A lone tyrosine, set in a loop between a valine and a glycine, was the most distinctive residue of the site. It belonged to the target, a transcription regulator AsnC/Lrp ligand binding domain-containing protein from Thermofilaceae.

Target sequence: MSEKITVYILVNTQVGKEDEVLKAIRSMEFVEEAYVVYGEFDIIAKLKLPALELLEQAVSNIRKMGGVTKTSTLITSSR

The binder began as this antibody Fv: VH: QVQLQQPGAELVKPGASVKLSCKASGYTFTDYYMNWVKQRPGQGLEWIGNINPNNGDTNYNEKFKRKATLTVDTSSSTAYMQLSSLTSDDSAVYYCVRPLRRNENSDYWGQGTLVTVSA VL: DIVMTQAAPSVSVTPGESVSISCRSSKSLPPGRRGNYVYWFLQRPGQSPQLLIYRLSNRASGVPDRFSGSGSGTAFTLRISRVEAEDVGVYYCLQFHGGRMTFGAGTKLELK

Numbering runs sequentially along each chain; binder residues are marked VH or VL, and all others are the target's. Every structure and change in binding was computed, not measured. Each step modified the template, meaning the best design so far.

Step 1 combined VH N50->L in CDR-H2 with VH N103->Y in CDR-H3. Neither asparagine had assignable contacts, because the starting design could not be placed reliably on the target. The binder showed a loss in predicted affinity. Its placement remained uncertain, leaving the cost of these larger, less polar side chains unexplained.

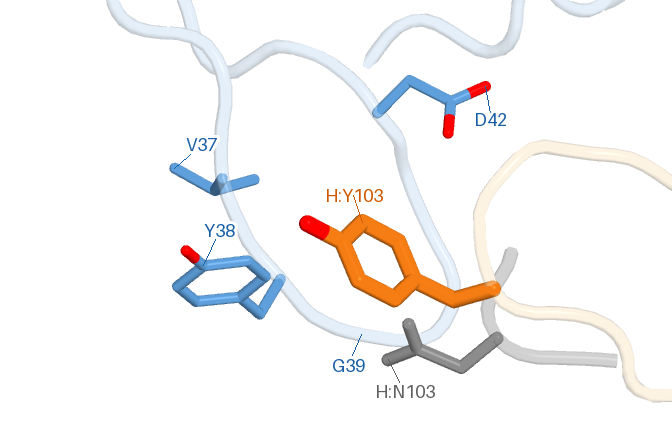
VH N103->Y is shown with the old side chain in gray, the new in orange, and target V37, Y38, G39 and D42 in blue. Only one of the repeated predictions is pictured each time, with dashes for its possible hydrogen bonds; the text goes by what most predictions agree on, which may be fewer bonds.

Step 2 paired VH R102->G in CDR-H3 with VL G98->P in CDR-L3, again at positions without known partners. Per the model, binding moved downward. Glycine removed a charge and proline restricted the backbone, but no dependable structure linked either to the result.

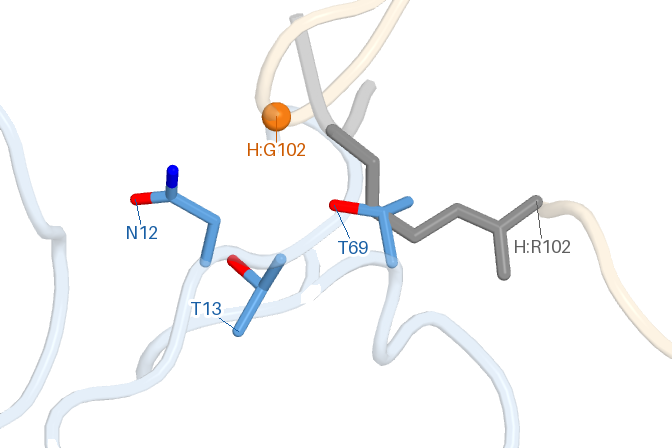
VH R102->G appears with target N12, T13 and T69, the old binder overlaid on the new pose.

Step 3 made VH D31->P in CDR-H1, replacing an aspartate of undetermined contacts with a rigid ring. Predicted affinity decreased, and the complex stayed poorly defined.

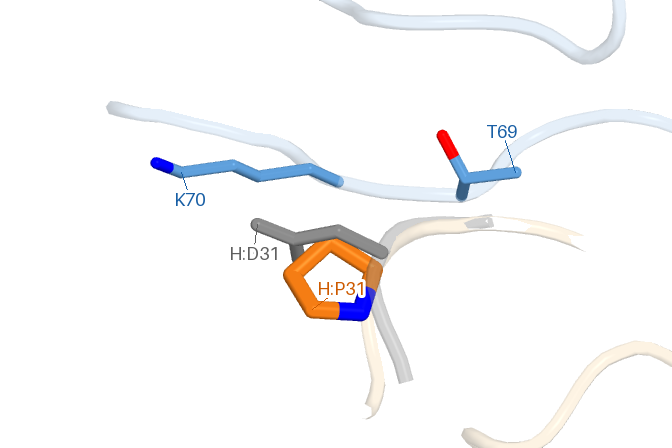
VH D31->P is drawn with target T69 and K70.

Step 4 tried VH D31->H at the same aspartate. The modelled binder lost affinity and found no clear orientation. Both replacements removed a negative charge, which hinted that the acid was useful.

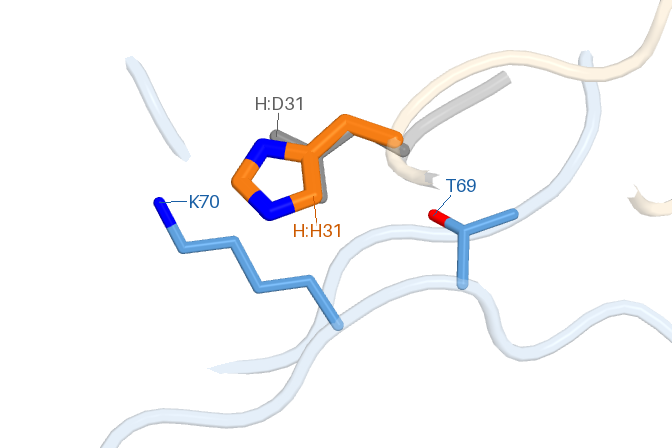
VH D31->H is drawn with target T69 and K70.

Step 5 joined VH R101->K in CDR-H3, which preserved the charge, to VL Y39->T in CDR-L1, which removed a ring. Neither original residue had established partners. Computed binding moved downward, with no trustworthy contacts to say why.

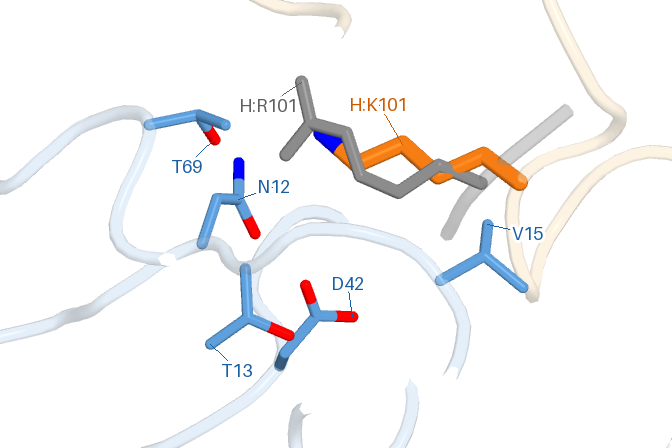
VH R101->K appears with target N12, T13, V15, D42 and T69.

Step 6, still on the unplaced starting design, introduced VH N55->W in CDR-H2 and VH N103->S in CDR-H3. Predicted affinity increased greatly, and a defined complex emerged. VH W55 lay against the helix residue R63 and hydrogen-bonded to its backbone, while VH S103 nestled against Y38 and G39 and hydrogen-bonded to the G39 backbone. Tryptophan plausibly supplied a broad surface and serine a close fit to the loop, although their contributions could not be separated. Both entered the template.

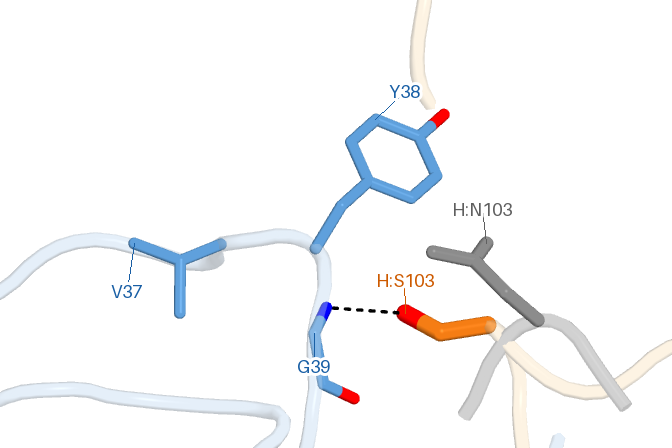
VH N103->S is shown beside target V37, Y38 and G39.

Step 7 made VH S103->K, replacing the serine at Y38 and G39, and VL G99->F in CDR-L3, where glycine had grazed Q14 through K17. The binder showed a large loss in expected affinity. The lysine formed a salt bridge with E40, and the phenylalanine met K17, G66 and G67. However, VH R101 lost its hydrogen bond to G39, and VH R102 let go of Y38. The added bulk may have displaced CDR-H3, costing more than the new contacts returned.

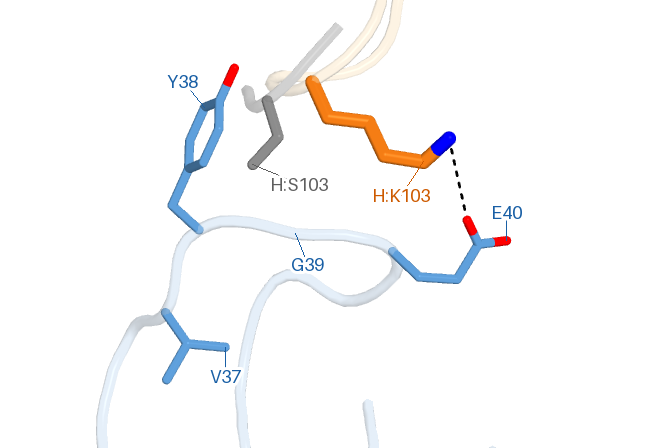
VH S103->K is shown beside target V37, Y38, G39 and E40.

Step 8 combined VH N54->D in CDR-H2 with VL F96->M in CDR-L3. The asparagine had hydrogen-bonded to the T69 backbone, and the phenylalanine had rested on V15. Per the model, binding moved upward. VH D54 formed a salt bridge with R63, while VL M96 kept the V15 contact. Elsewhere, VH W55 shifted its packing from R63 to K64, VH D31 settled against K70, and VH R102 gained a salt bridge with E18, though VH R101 lost hydrogen bonds to N12 and G39. Better charge pairing, a more pliable partner for V15, or both could have been responsible. Both substitutions were carried forward.

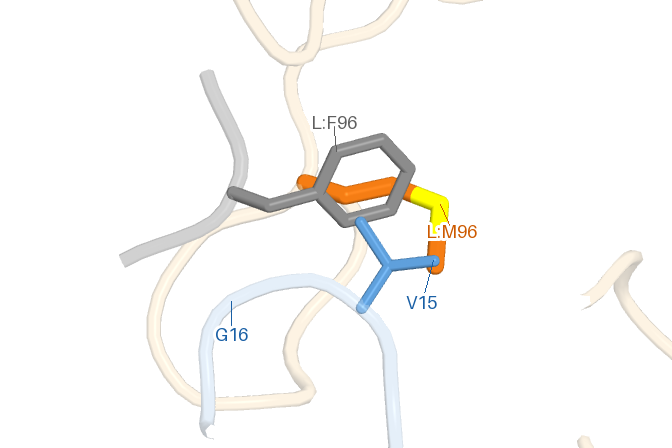
VL F96->M appears with target V15 and G16.

Step 9 paired VH R101->Q with VL G99->L. The arginine had leaned on N12, and the glycine had brushed Q14, V15 and K17. Predicted affinity decreased sharply, and the binder could no longer be placed with confidence. As in step 7, enlarging VL G99 may have caused crowding, but each time a second substitution clouded the inference.

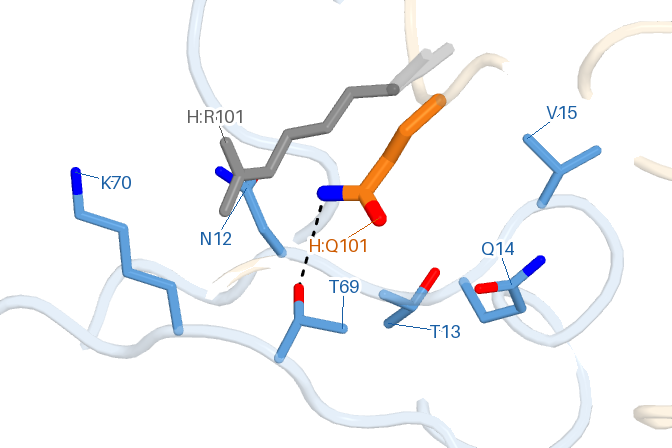
VH R101->Q is drawn with target N12, T13, Q14, V15, T69 and K70.

Step 10 made VH Y33->W in CDR-H1 and VL R34->I in CDR-L1. The tyrosine had contacted Q14, G67 and T69, hydrogen-bonding to the G67 backbone. The arginine had formed a salt bridge with D19, lain along V36 and Y38, and hydrogen-bonded to Y38 through its own backbone. The modelled binder lost much affinity. Tryptophan retained Q14 and hydrogen-bonded to T69 instead of G67, while isoleucine touched only Y38. VH R101 gained hydrogen bonds, but VH W55 lost its hold on R63 and K64, and VH R102 its bridge to E18. The original polar contacts had probably helped align the wider interface.

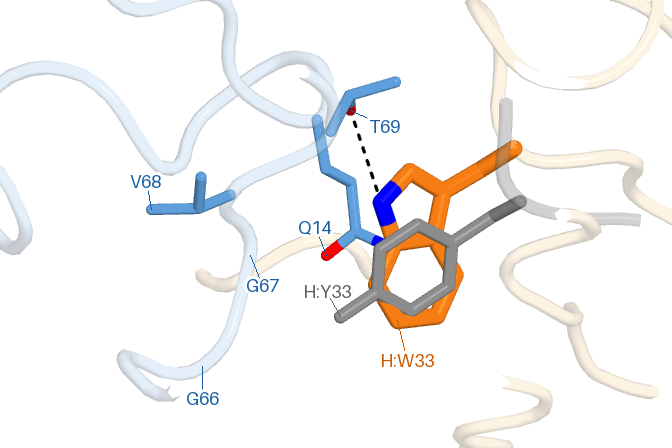
VH Y33->W is shown with target Q14, G66, G67, V68 and T69.

Step 11 changed the same tyrosine by VH Y33->L and added VL Y37->W in CDR-L1. VL Y37 had covered V15, G16 and E18 and hydrogen-bonded to E18. Computed binding moved far downward, leaving no reliable pose. Both replacements removed a phenolic hydroxyl and altered the shape, so either could have spoiled the fit.

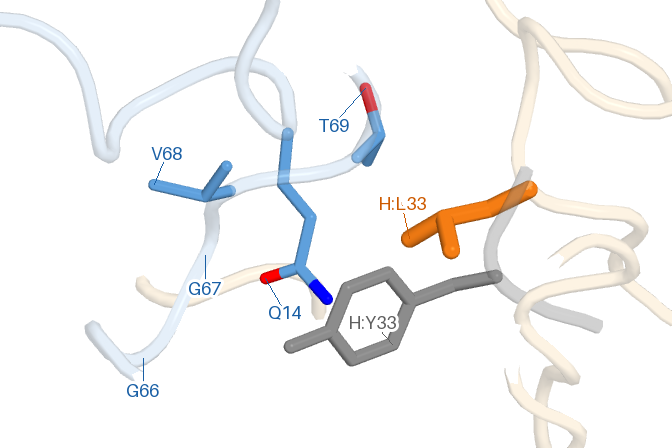
VH Y33->L is shown with target Q14, G66, G67, V68 and T69.

Step 12 reversed a charge in CDR-H2 with VH D57->K, where aspartate had only skimmed G66 and G67. Expected affinity decreased greatly. The lysine hydrogen-bonded to the K64 backbone, and VH W55 and VH R101 regained earlier contacts, but the VH R102 bridge to E18 disappeared. A positive charge near R63 and K64 was perhaps unfavorable, since electrostatic effects reach beyond direct contact.

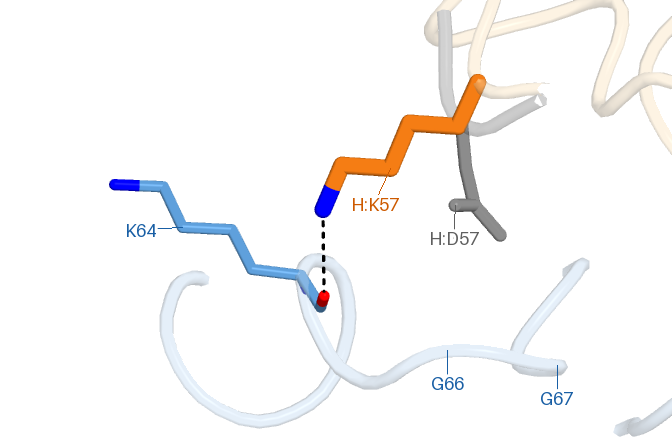
VH D57->K appears with target K64, G66 and G67.

Step 13 repeated VH D31->P, now in a template whose aspartate lay against K70 and formed a salt bridge with it. The binder showed a large loss in predicted affinity, and its placement became uncertain. Proline could not pair with the lysine and may also have distorted CDR-H1.

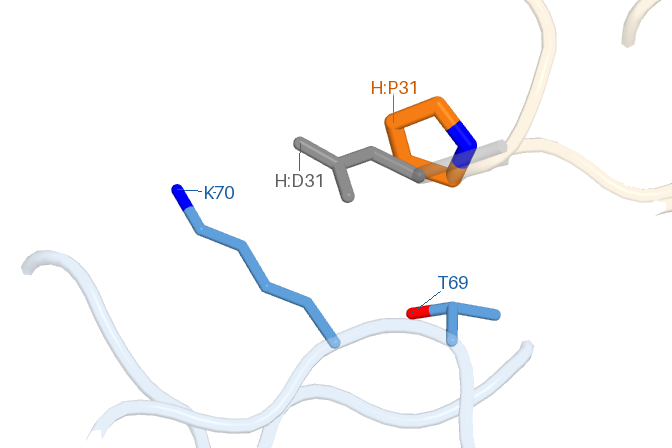
VH D31->P is shown near target T69 and K70.

Step 14 replaced that K70 partner through VH D31->L, together with VH R102->Y. The arginine had formed salt bridges with E18 and D42, touched Y38 and hydrogen-bonded to the V37 backbone. Per the model, binding moved steeply downward. Leucine still met K70, and its backbone hydrogen-bonded to T69, but tyrosine kept only the Y38 contact. VH S103 lost its bond to G39, and VL R33 reached L22 and V36 while nearing the like-charged R26. Leaving the target's acids without their arginine was a likely cost, though it was not isolated.

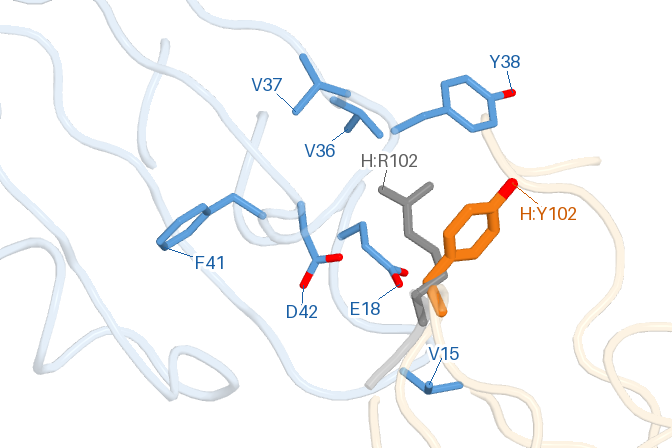
VH R102->Y is drawn with target V15, E18, V36, V37, Y38, F41 and D42.

Step 15 made VH T30->R in CDR-H1, where threonine had lightly contacted T69. Predicted affinity increased, and the substitution was kept. The contacts did not explain this: the arginine sat near the similarly charged R63, and VH D31 lost its salt bridge with K70.

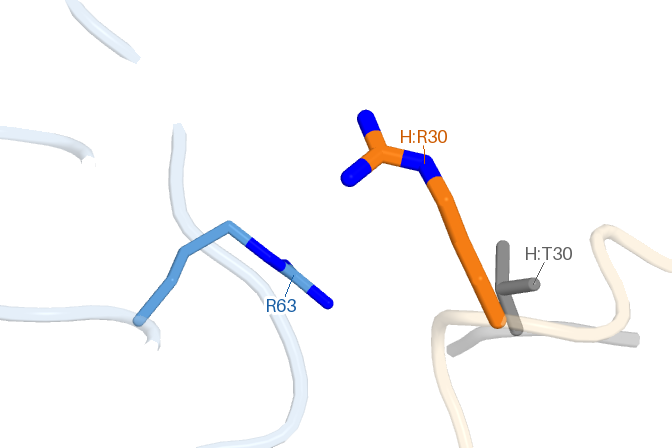
VH T30->R is shown with target R63.

The best design overall carried VH T30->R, VH N54->D, VH N55->W, VH N103->S and VL F96->M. It was predicted to bind far better than the start, through a confidently modelled interface.

Final sequence: VH: QVQLQQPGAELVKPGASVKLSCKASGYTFRDYYMNWVKQRPGQGLEWIGNINPDWGDTNYNEKFKRKATLTVDTSSSTAYMQLSSLTSDDSAVYYCVRPLRRSENSDYWGQGTLVTVSA VL: DIVMTQAAPSVSVTPGESVSISCRSSKSLPPGRRGNYVYWFLQRPGQSPQLLIYRLSNRASGVPDRFSGSGSGTAFTLRISRVEAEDVGVYYCLQMHGGRMTFGAGTKLELK

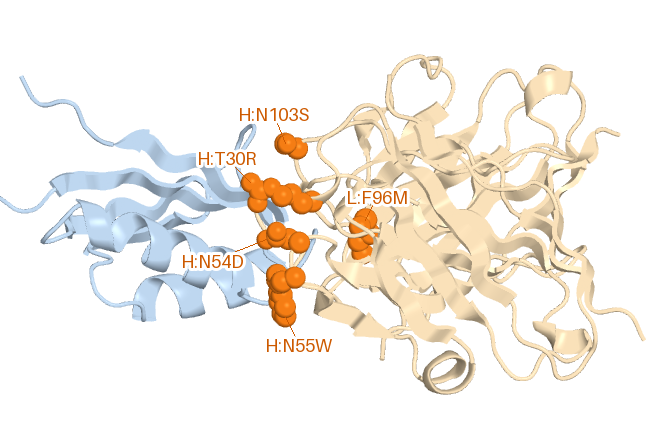
The whole final complex is shown with the target in pale blue, the binder in pale orange, and side chains that differ from the start as orange spheres.

The predictions favored an acid at VH 54 and a tryptophan at VH 55 against R63 and K64, a small polar side chain at VH 103 for the G39 backbone, and an arginine at VH 102 for E18 and D42. The favored design also kept VH R101 against N12, T69 and K70, VL R34 against Y38, and hydrogen-bonding tyrosines at VH 33 and VL 37 for G67 and E18. V15 was met by a flexible hydrophobic side chain at VL 96 and the backbone of VL G99. Aspartate was preferred at VH 31 and, for unclear reasons, arginine at VH 30.

The predictions disfavored proline at VH 31 and lysine at VH 57 most clearly. On the less certain evidence of paired substitutions, they also argued against bulk at VH 103 or VL 99, and against trading away the interface tyrosines and arginines.